The target is a helicase XPB/Ssl2 N-terminal domain-containing protein from Streptomycetaceae.

Target sequence, possibly a single domain of the protein: MPHSSQPHPVHATDQSSLDGLAPAETLLLDAFAERTGDRVWSLTSASLLAAVDAGRDLAELRHHLDANTAAPLPQTITTLPADAARRVGQVRDTGPVHLIGCADPAVAALLATDRRTRTHCTRLGERHLAVPLDKLPAFRRSALAQGYPVS

Starting minibinder sequence: GKPDVYEYVRPPPKPGNKTPKDYLKDLKAVLKEVKYEVKKNPKLKEVFEDFKEDAEELEKIVEEGGEDAEKEAKKVMKKFMLHNAKFYAIKNQ

The predicted pose of the binder on its target:
Amino acid sequence: MPHSSQPHPVHATDQSSLDGLAPAETLLLDAFAERTGDRVWSLTSASLLAAVDAGRDLAELRHHLDANTAAPLPQTITTLPADAARRVGQVRDTGPVHLIGCADPAVAALLATDRRTRTHCTRLGERHLAVPLDKLPAFRRSALAQGYPVS
Amino acid sequence: GKPDVYEYVRPPPKPGNKTPKDYLKDLKAVLKEVKYEVKKNPKLKEVFEDFKEDAEELEKIVEEGGEDAEKEAKKVMKKFMLHNAKFYAIKNQ
Repeated sequence: MPHSSQPHPVHATDQSSLDGLAPAETLLLDAFAERTGDRVWSLTSASLLAAVDAGRDLAELRHHLDANTAAPLPQTITTLPADAARRVGQVRDTGPVHLIGCADPAVAALLATDRRTRTHCTRLGERHLAVPLDKLPAFRRSALAQGYPVS
Repeated sequence: GKPDVYEYVRPPPKPGNKTPKDYLKDLKAVLKEVKYEVKKNPKLKEVFEDFKEDAEELEKIVEEGGEDAEKEAKKVMKKFMLHNAKFYAIKNQ
């Protein structure tokens, strides 16, 4: 569980705290980096990837850094988001499936290529088919129609 | 080995008088960020709605303008600071 390092977490009625408010930037930086000081955040490839895993867009960080520095960012800063971005999408969860085994690889090939079953499965290796959970009933009906009851 | 780390140092905040438009921009940015926090912690949903009401009130003040706009915006910001305290109290549990 992450811990907030807020030095002054409560400022209920004090007028002087209205002008010191910067919670949006702090929350944004905390999402992409580890806070190591009052005004210091450490960005790493790991922290950027963790933000992406949590659903954040690296372009948000880049836009913030660009908007809040007086000079162009050093190339070492700009390469971290690009390096992390190249890894996004390399591994994608396609959802739950039934793993259907075929005793004969020719049957797996047939079911993976036939018009009635190919839309409900994907061939995995020589002898298996991945069938999305929501398509299993259609797959079973189509395979049965081709003479292959699914046990 | 050496970690691939970049340290970002936020500049000190600039003192000054914020306009109602400046406050509205700040609140809209807060809303954007708090929306992500609500996804992680649904207990923040009520305070998120409080922030939305503050921003809507401030938006009307900015749209109407007038000589009392700054005074009215500061009243909204005082309410926002109470909501902000509630936000952090829940978030830090």

All structures here are computed, and every effect on binding is a prediction drawn from them rather than a measurement.

## Candidate 1: Y36->F

Y36, in the binder's first helix, rests against R56 in a target loop. Predicted binding verdict for Y36->F: steady. F36 lies against R56 too, which suggests that the aromatic ring is enough and the hydroxyl adds little. The starting design remains the running best.

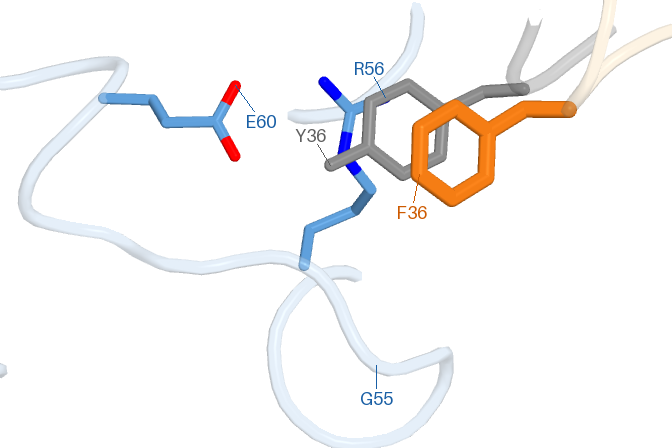
Y36->F beside target G55, R56 and E60, with the old side chain gray, the new one orange and target residues blue. The close-ups each come from a single predicted structure, whose polar contacts are dashed; the text follows the consensus of the predictions, so the two can differ.

## Candidate 2: M81->A and F87->M

Both positions lie in the binder's third helix, where M81 touches target L18 and L21 and F87 touches target L27. Together, the changes are predicted to be neutral for binding. A81 still reaches L18 but not L21, and M87 takes over the L27 contact. These hydrophobic contacts seem to tolerate other nonpolar shapes. Neither change is kept.

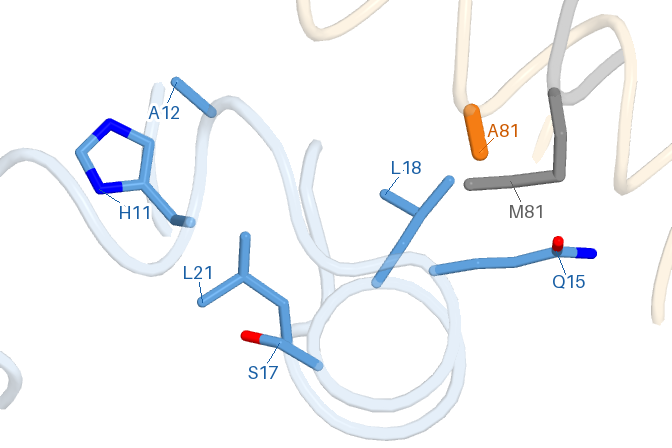
M81->A with target Q15, S17, L18 and L21.

## Candidate 3: F87->Y and Y88->S

Binder F87 sits against target L27, and its neighbor Y88 against target Q6. Binding-wise, the variant is predicted to be impaired. Y87 holds on to L27, while the small S88 makes no lasting contact with the target. Losing the ring at 88 is the likelier cause, although the added hydroxyl at 87 may also cost something. Both are dropped.

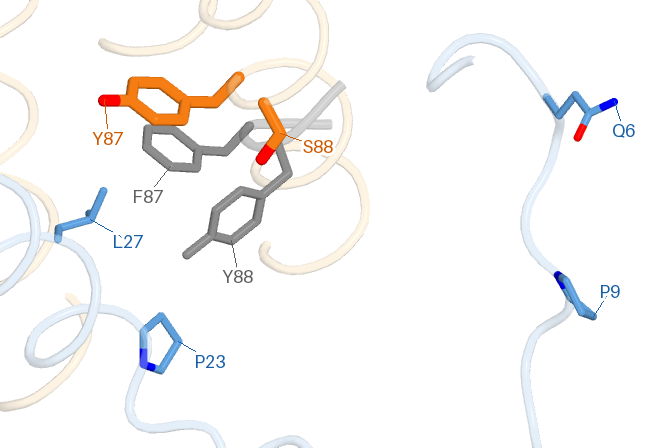
F87->Y and Y88->S with target Q6, P9, P23 and L27.

## Candidate 4: N84->Y

N84, in the binder's third helix, only grazes target P23. The binder bearing N84->Y is predicted to engage the target more tightly than the running best does. Y84 lies across P23 and L27, probably covering a nonpolar face of the target helix that the short, polar asparagine leaves open.

Elsewhere, binder R10 trades its salt bridge with target E25 for contact with A22 and a hydrogen bond to the L21 backbone, and binder D26 meets target L18. This candidate becomes the running best.

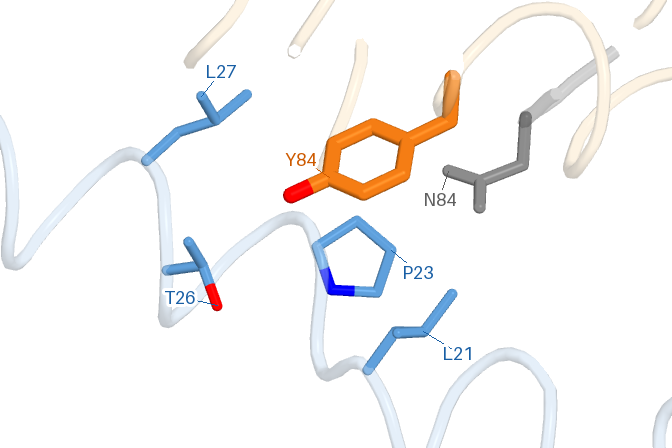
N84->Y with target L21, P23, T26 and L27.

## Candidate 5: Y6->N

Y6, on the binder's first strand, pairs backbone to backbone with target L43 and leans on L43, P74 and I77. Predicted binding verdict for Y6->N: steady. N6 preserves the pairing and the I77 contact and hydrogen-bonds to target T76, while binder Y8 gains contact with target L73 and I77. These gains may offset the missing ring. Y6 stays.

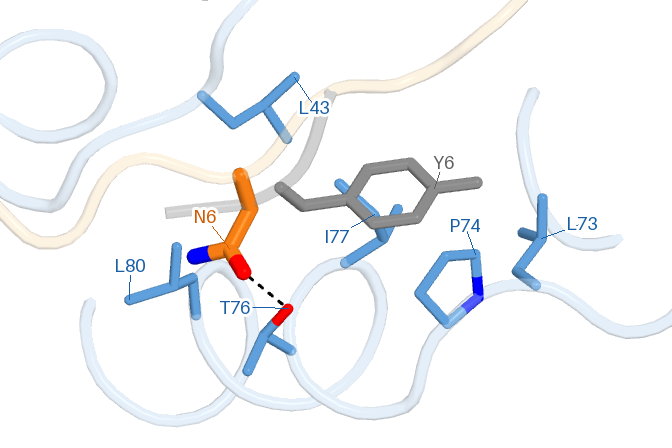
Y6->N with target L43, P74, T76 and I77.

## Candidate 6: E33->T

E33, in the binder's first helix, runs along target A24, L27 and L28 and forms a salt bridge with R56, despite the like-charged E60 nearby. The E33->T change is predicted to hurt binding. T33 touches L27 and hydrogen-bonds to R56, but the salt bridge and the A24 and L28 contacts are gone. Glutamate probably suits this site by offering both a carbon stem for the nonpolar residues and a charged tip for the arginine. E33 stays.

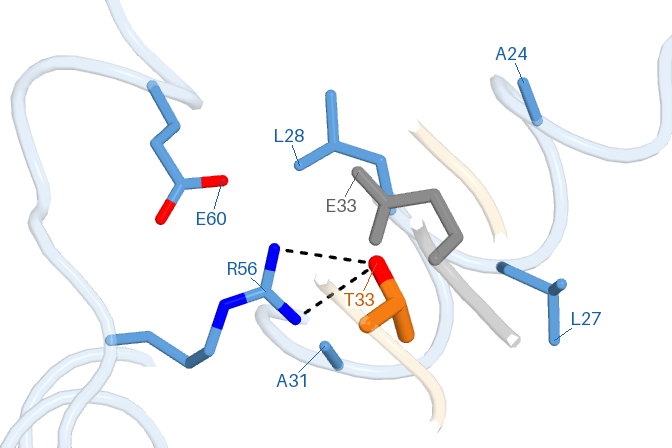
E33->T with target A24, L27, L28, R56 and E60.

## Candidate 7: P12->E

P12, in the loop after the binder's first strand, makes only glancing contact with target R39. Binding-wise, the P12->E variant is predicted to be unchanged. E12 settles against R39 and forms a salt bridge with it. That brings no evident benefit, perhaps because water competes for the charges or the loop loses proline's stiffness. The change is not kept.

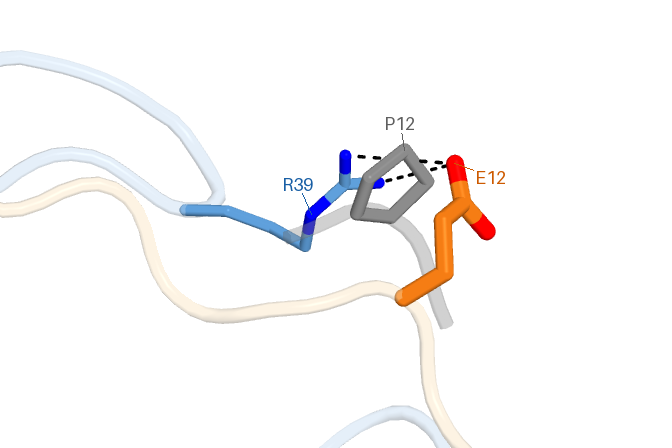
P12->E beside target R39.

## Candidate 8: K32->M

K32, in the binder's first helix, forms a salt bridge with target E60. The binder bearing K32->M is predicted to engage the target less tightly than the running best does. The uncharged M32 finds no stable partner on the target. The lysine's charge therefore seems important, possibly also because it eases the repulsion between binder E33 and target E60. K32 stays.

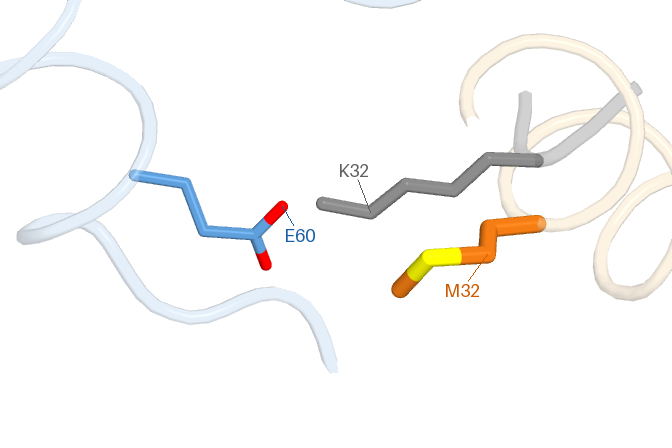
K32->M beside target E60.

## Candidate 9: M77->L

M77, in the binder's third helix, touches target L18. Predicted binding verdict for M77->L: improved. L77 rests against target Q15 instead, and binder Y23 moves in to touch L18 and hydrogen-bond to target D19. Binder D26 loses its L18 contact, and binder R10 its bond to the target L21 backbone. The benefit may come from letting the first helix settle against this part of the target, more than from leucine's own contact. L77 joins Y84 in the running best.

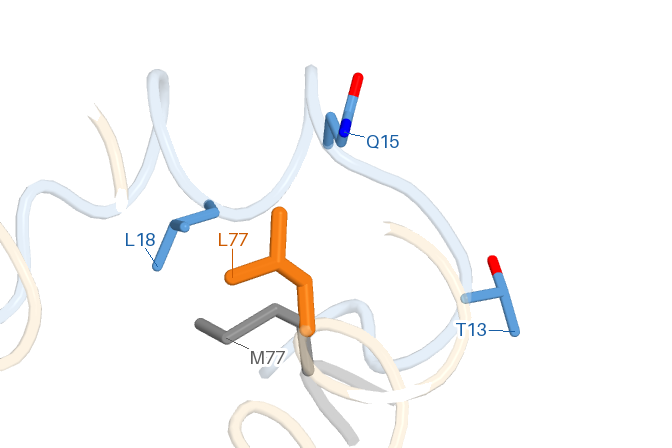
M77->L with target T13, Q15 and L18.

## Candidate 10: D4->Q and Y8->E

Binder D4, in a loop, brushes target L43, T44, S45 and L80. Y8, on the binder's strand, pairs with the target W41 backbone, hydrogen-bonds to E25 and nestles against L29, L65 and T69. The combined changes are predicted to hurt binding severely.

The variant cannot be placed reliably on the target, so its contacts are unknown. Y8->E is the main suspect, since it would put a negative charge among leucines and near E25, but D4->Q is not ruled out. Both are discarded.

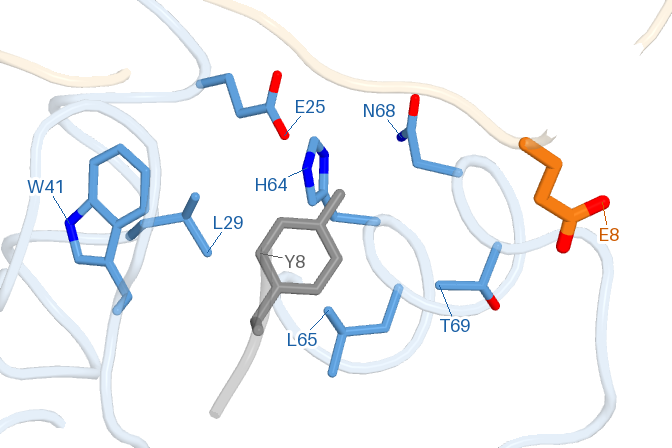
Y8->E, with the variant overlaid on the earlier design's pose, near target E25, L29, W41, L65 and T69.

## Candidate 11: R10->M and Y36->W

Binder R10, just past the strand, touches target A22, E25, R39 and W41 and hydrogen-bonds to G20 and R39. Binder Y36 rests on target R56 and, in the running best, hydrogen-bonds to E60. Binding-wise, the variant is predicted to be improved.

M10 retains the backbone bonds to R39 and tucks against target L29, W41 and H64, while binder Y8 gains a hydrogen bond to H64. W36 gives up the E60 bond but spreads over G55 as well as R56. Methionine plausibly suits its largely nonpolar niche, and the broader ring covers more of the target loop, but their contributions cannot be separated. Both enter the running best.

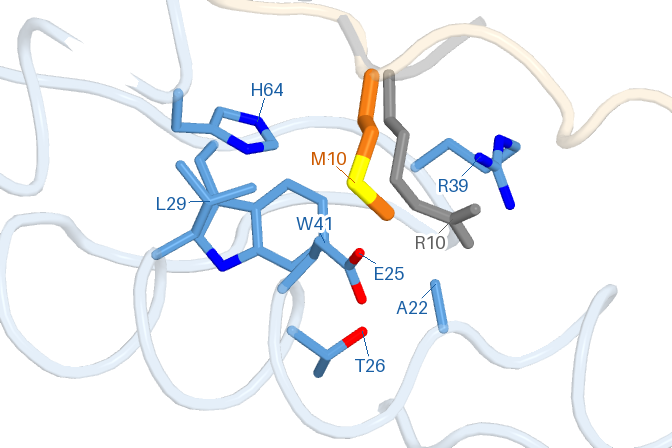
R10->M with target E25, L29, R39, W41 and H64.

## Candidate 12: W36->K and K74->V

Binder W36 covers target G55 and R56, and K74, in the third helix, skims target D14 and Q15. The binder bearing both changes is predicted to engage the target less tightly than the running best does.

K36 has no consistent target contact, while V74 meets target S16, S17 and L18. The binder sits differently, and its K18 and Y23 lose their polar links to target D19. The missing ring at 36 may be responsible, though the rearrangement around V74 could also contribute. Neither change is kept.

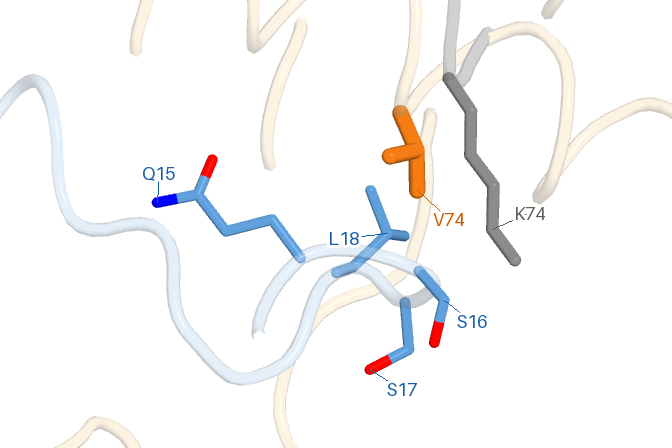
K74->V, with the old binder overlaid on the new pose, near target Q15, S16, S17 and L18.

## Candidate 13: E33->V and K78->R

Binder E33 lies along target A24, L27 and L28 and pairs with R56, while K78, in the third helix, touches target D14. Predicted binding verdict for the pair: much worsened. V33 keeps only L27, R78 makes no sustained contact, and binder K18 loses its salt bridge with target D19. As with threonine, a short branched residue at 33 apparently cannot replace glutamate's reach and charge, though K78->R may share the cost. Both are dropped.

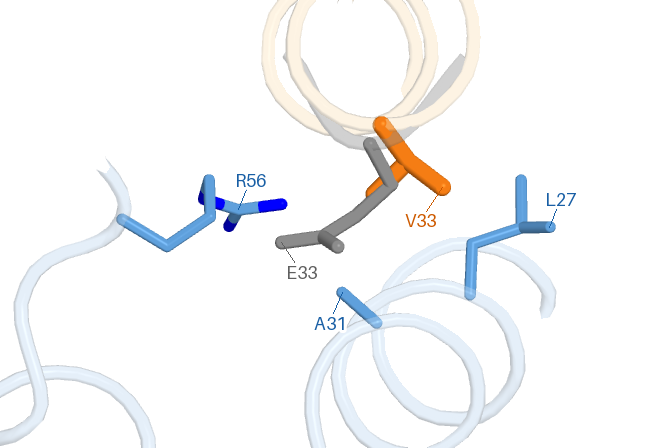
E33->V, with the old binder overlaid on the new pose, near target L27, A31 and R56.

## Candidate 14: W36->D

Binder W36 lies over the target loop at G55 and R56. The W36->D change is predicted to hurt binding badly, and modeling yields no trustworthy arrangement of the complex. Aspartate might seem a natural partner for R56, but it offers little surface and adds negative charge near binder E33 and target E60. Since phenylalanine, tyrosine and tryptophan are all accommodated, this site probably needs a flat ring more than an opposite charge. W36 stays.

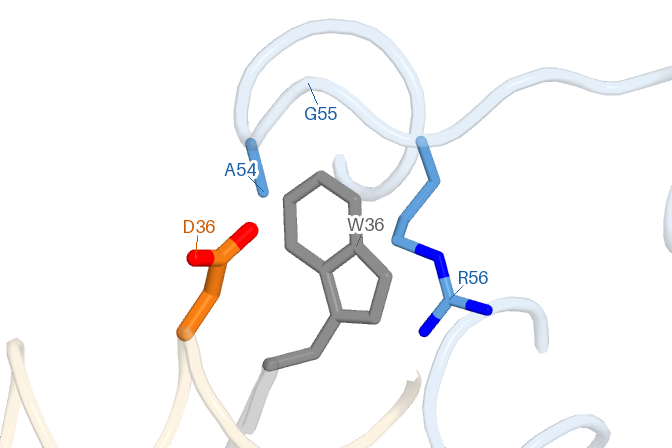
W36->D, with the variant overlaid on the earlier design's pose, near target A54, G55 and R56.

## Candidate 15: Y6->E

Binder Y6 pairs with the target L43 backbone and touches L43, P74 and I77. Binding-wise, the Y6->E variant is predicted to be impaired. E6 maintains the pairing, hydrogen-bonds to target T76 and lies against I77 and L80, while binder Y84 slips off target L27. Asparagine makes similar bonds without a penalty, so the likely problem is a charge in mostly nonpolar surroundings. Y6 stays.

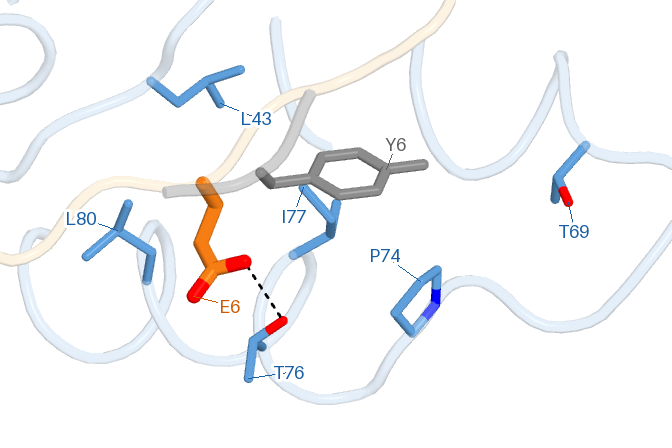
Y6->E with target L43, P74, T76, I77 and L80.

## Candidate 16: V5->W and M10->R

Binder V5, just before the strand, touches target T44, and M10 sits against target L29, W41 and H64. The binder bearing both changes is predicted to engage the target less tightly than the running best does.

W5 reaches only T44, as valine does. R10 hydrogen-bonds to target G20, L21 and T26 but leaves L29 and H64, and binder Y8 loses H64 too. This supports a preference for methionine at 10, although V5->W prevents a clean comparison. Neither change is kept.

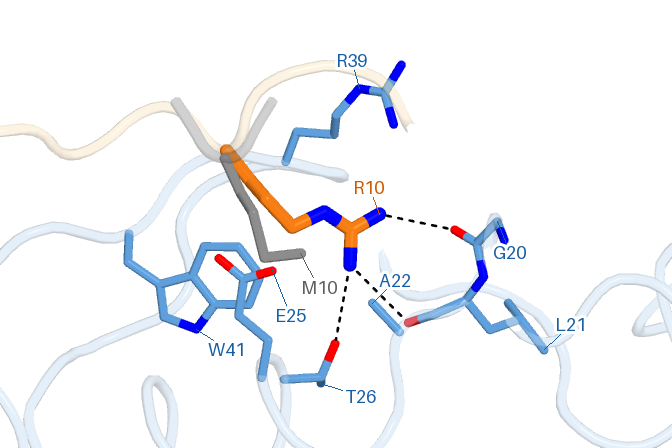
M10->R with target G20, L21, E25, T26, R39 and W41.

## Candidate 17: W36->K and Y84->N

Binder W36 covers target G55 and R56, and Y84 covers target L21, P23 and L27. Predicted binding verdict for the pair: much worsened. K36 brings a positive charge up against R56, and N84 merely brushes target A12. Removing both rings probably weakens two separate parts of the interface, in line with earlier results at these positions. Both changes are discarded.

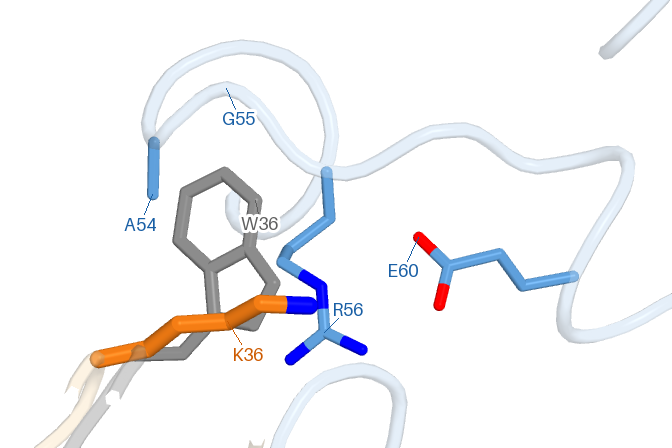
W36->K with target A54, G55, R56 and E60.

## The final design

The overall best is candidate 11, which carries R10->M, Y36->W, M77->L and N84->Y. It is predicted to bind far better than the starting design, and its interface is modeled with confidence.

Final sequence: GKPDVYEYVMPPPKPGNKTPKDYLKDLKAVLKEVKWEVKKNPKLKEVFEDFKEDAEELEKIVEEGGEDAEKEAKKVLKKFMLHYAKFYAIKNQ

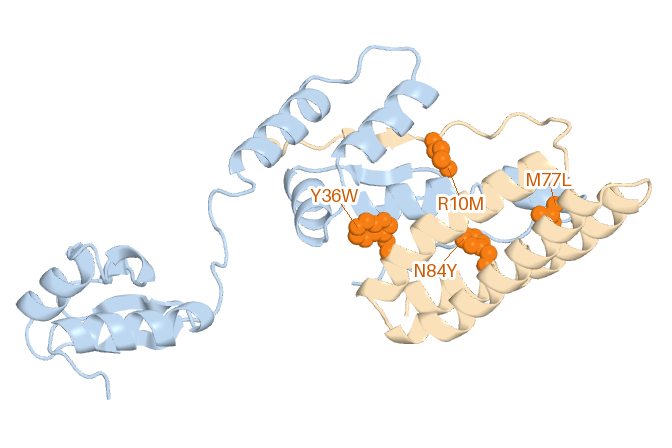
The whole final complex, with the target pale blue, the binder pale orange and side chains that differ from the start as orange spheres.

## What this target wants

The predictions favor a binder strand that pairs with the target backbone at W41 and L43. Along it, they favor an uncharged residue at binder position 6, tyrosine at 8 against target L29, H64 and L65, and probably methionine at 10 beside target W41.

In the binder's first helix, they favor lysine at 32 for target E60, glutamate at 33 for target R56, and an aromatic ring at 36 over target G55 and R56. In the third helix, they favor leucine at 77 and tyrosine at 84, the latter covering target L21, P23 and L27. Binder Y88, which in the final model hydrogen-bonds to target D30 and R35, also looks worth retaining, while 81 and 87 appear to accept other nonpolar residues.

The predictions argue against glutamate at binder position 6 and probably at 8, either charge at 36, short branched residues at 33, and removing the charge at 32. An extra salt bridge is not automatically useful: the one between binder position 12 and target R39 brings no predicted gain.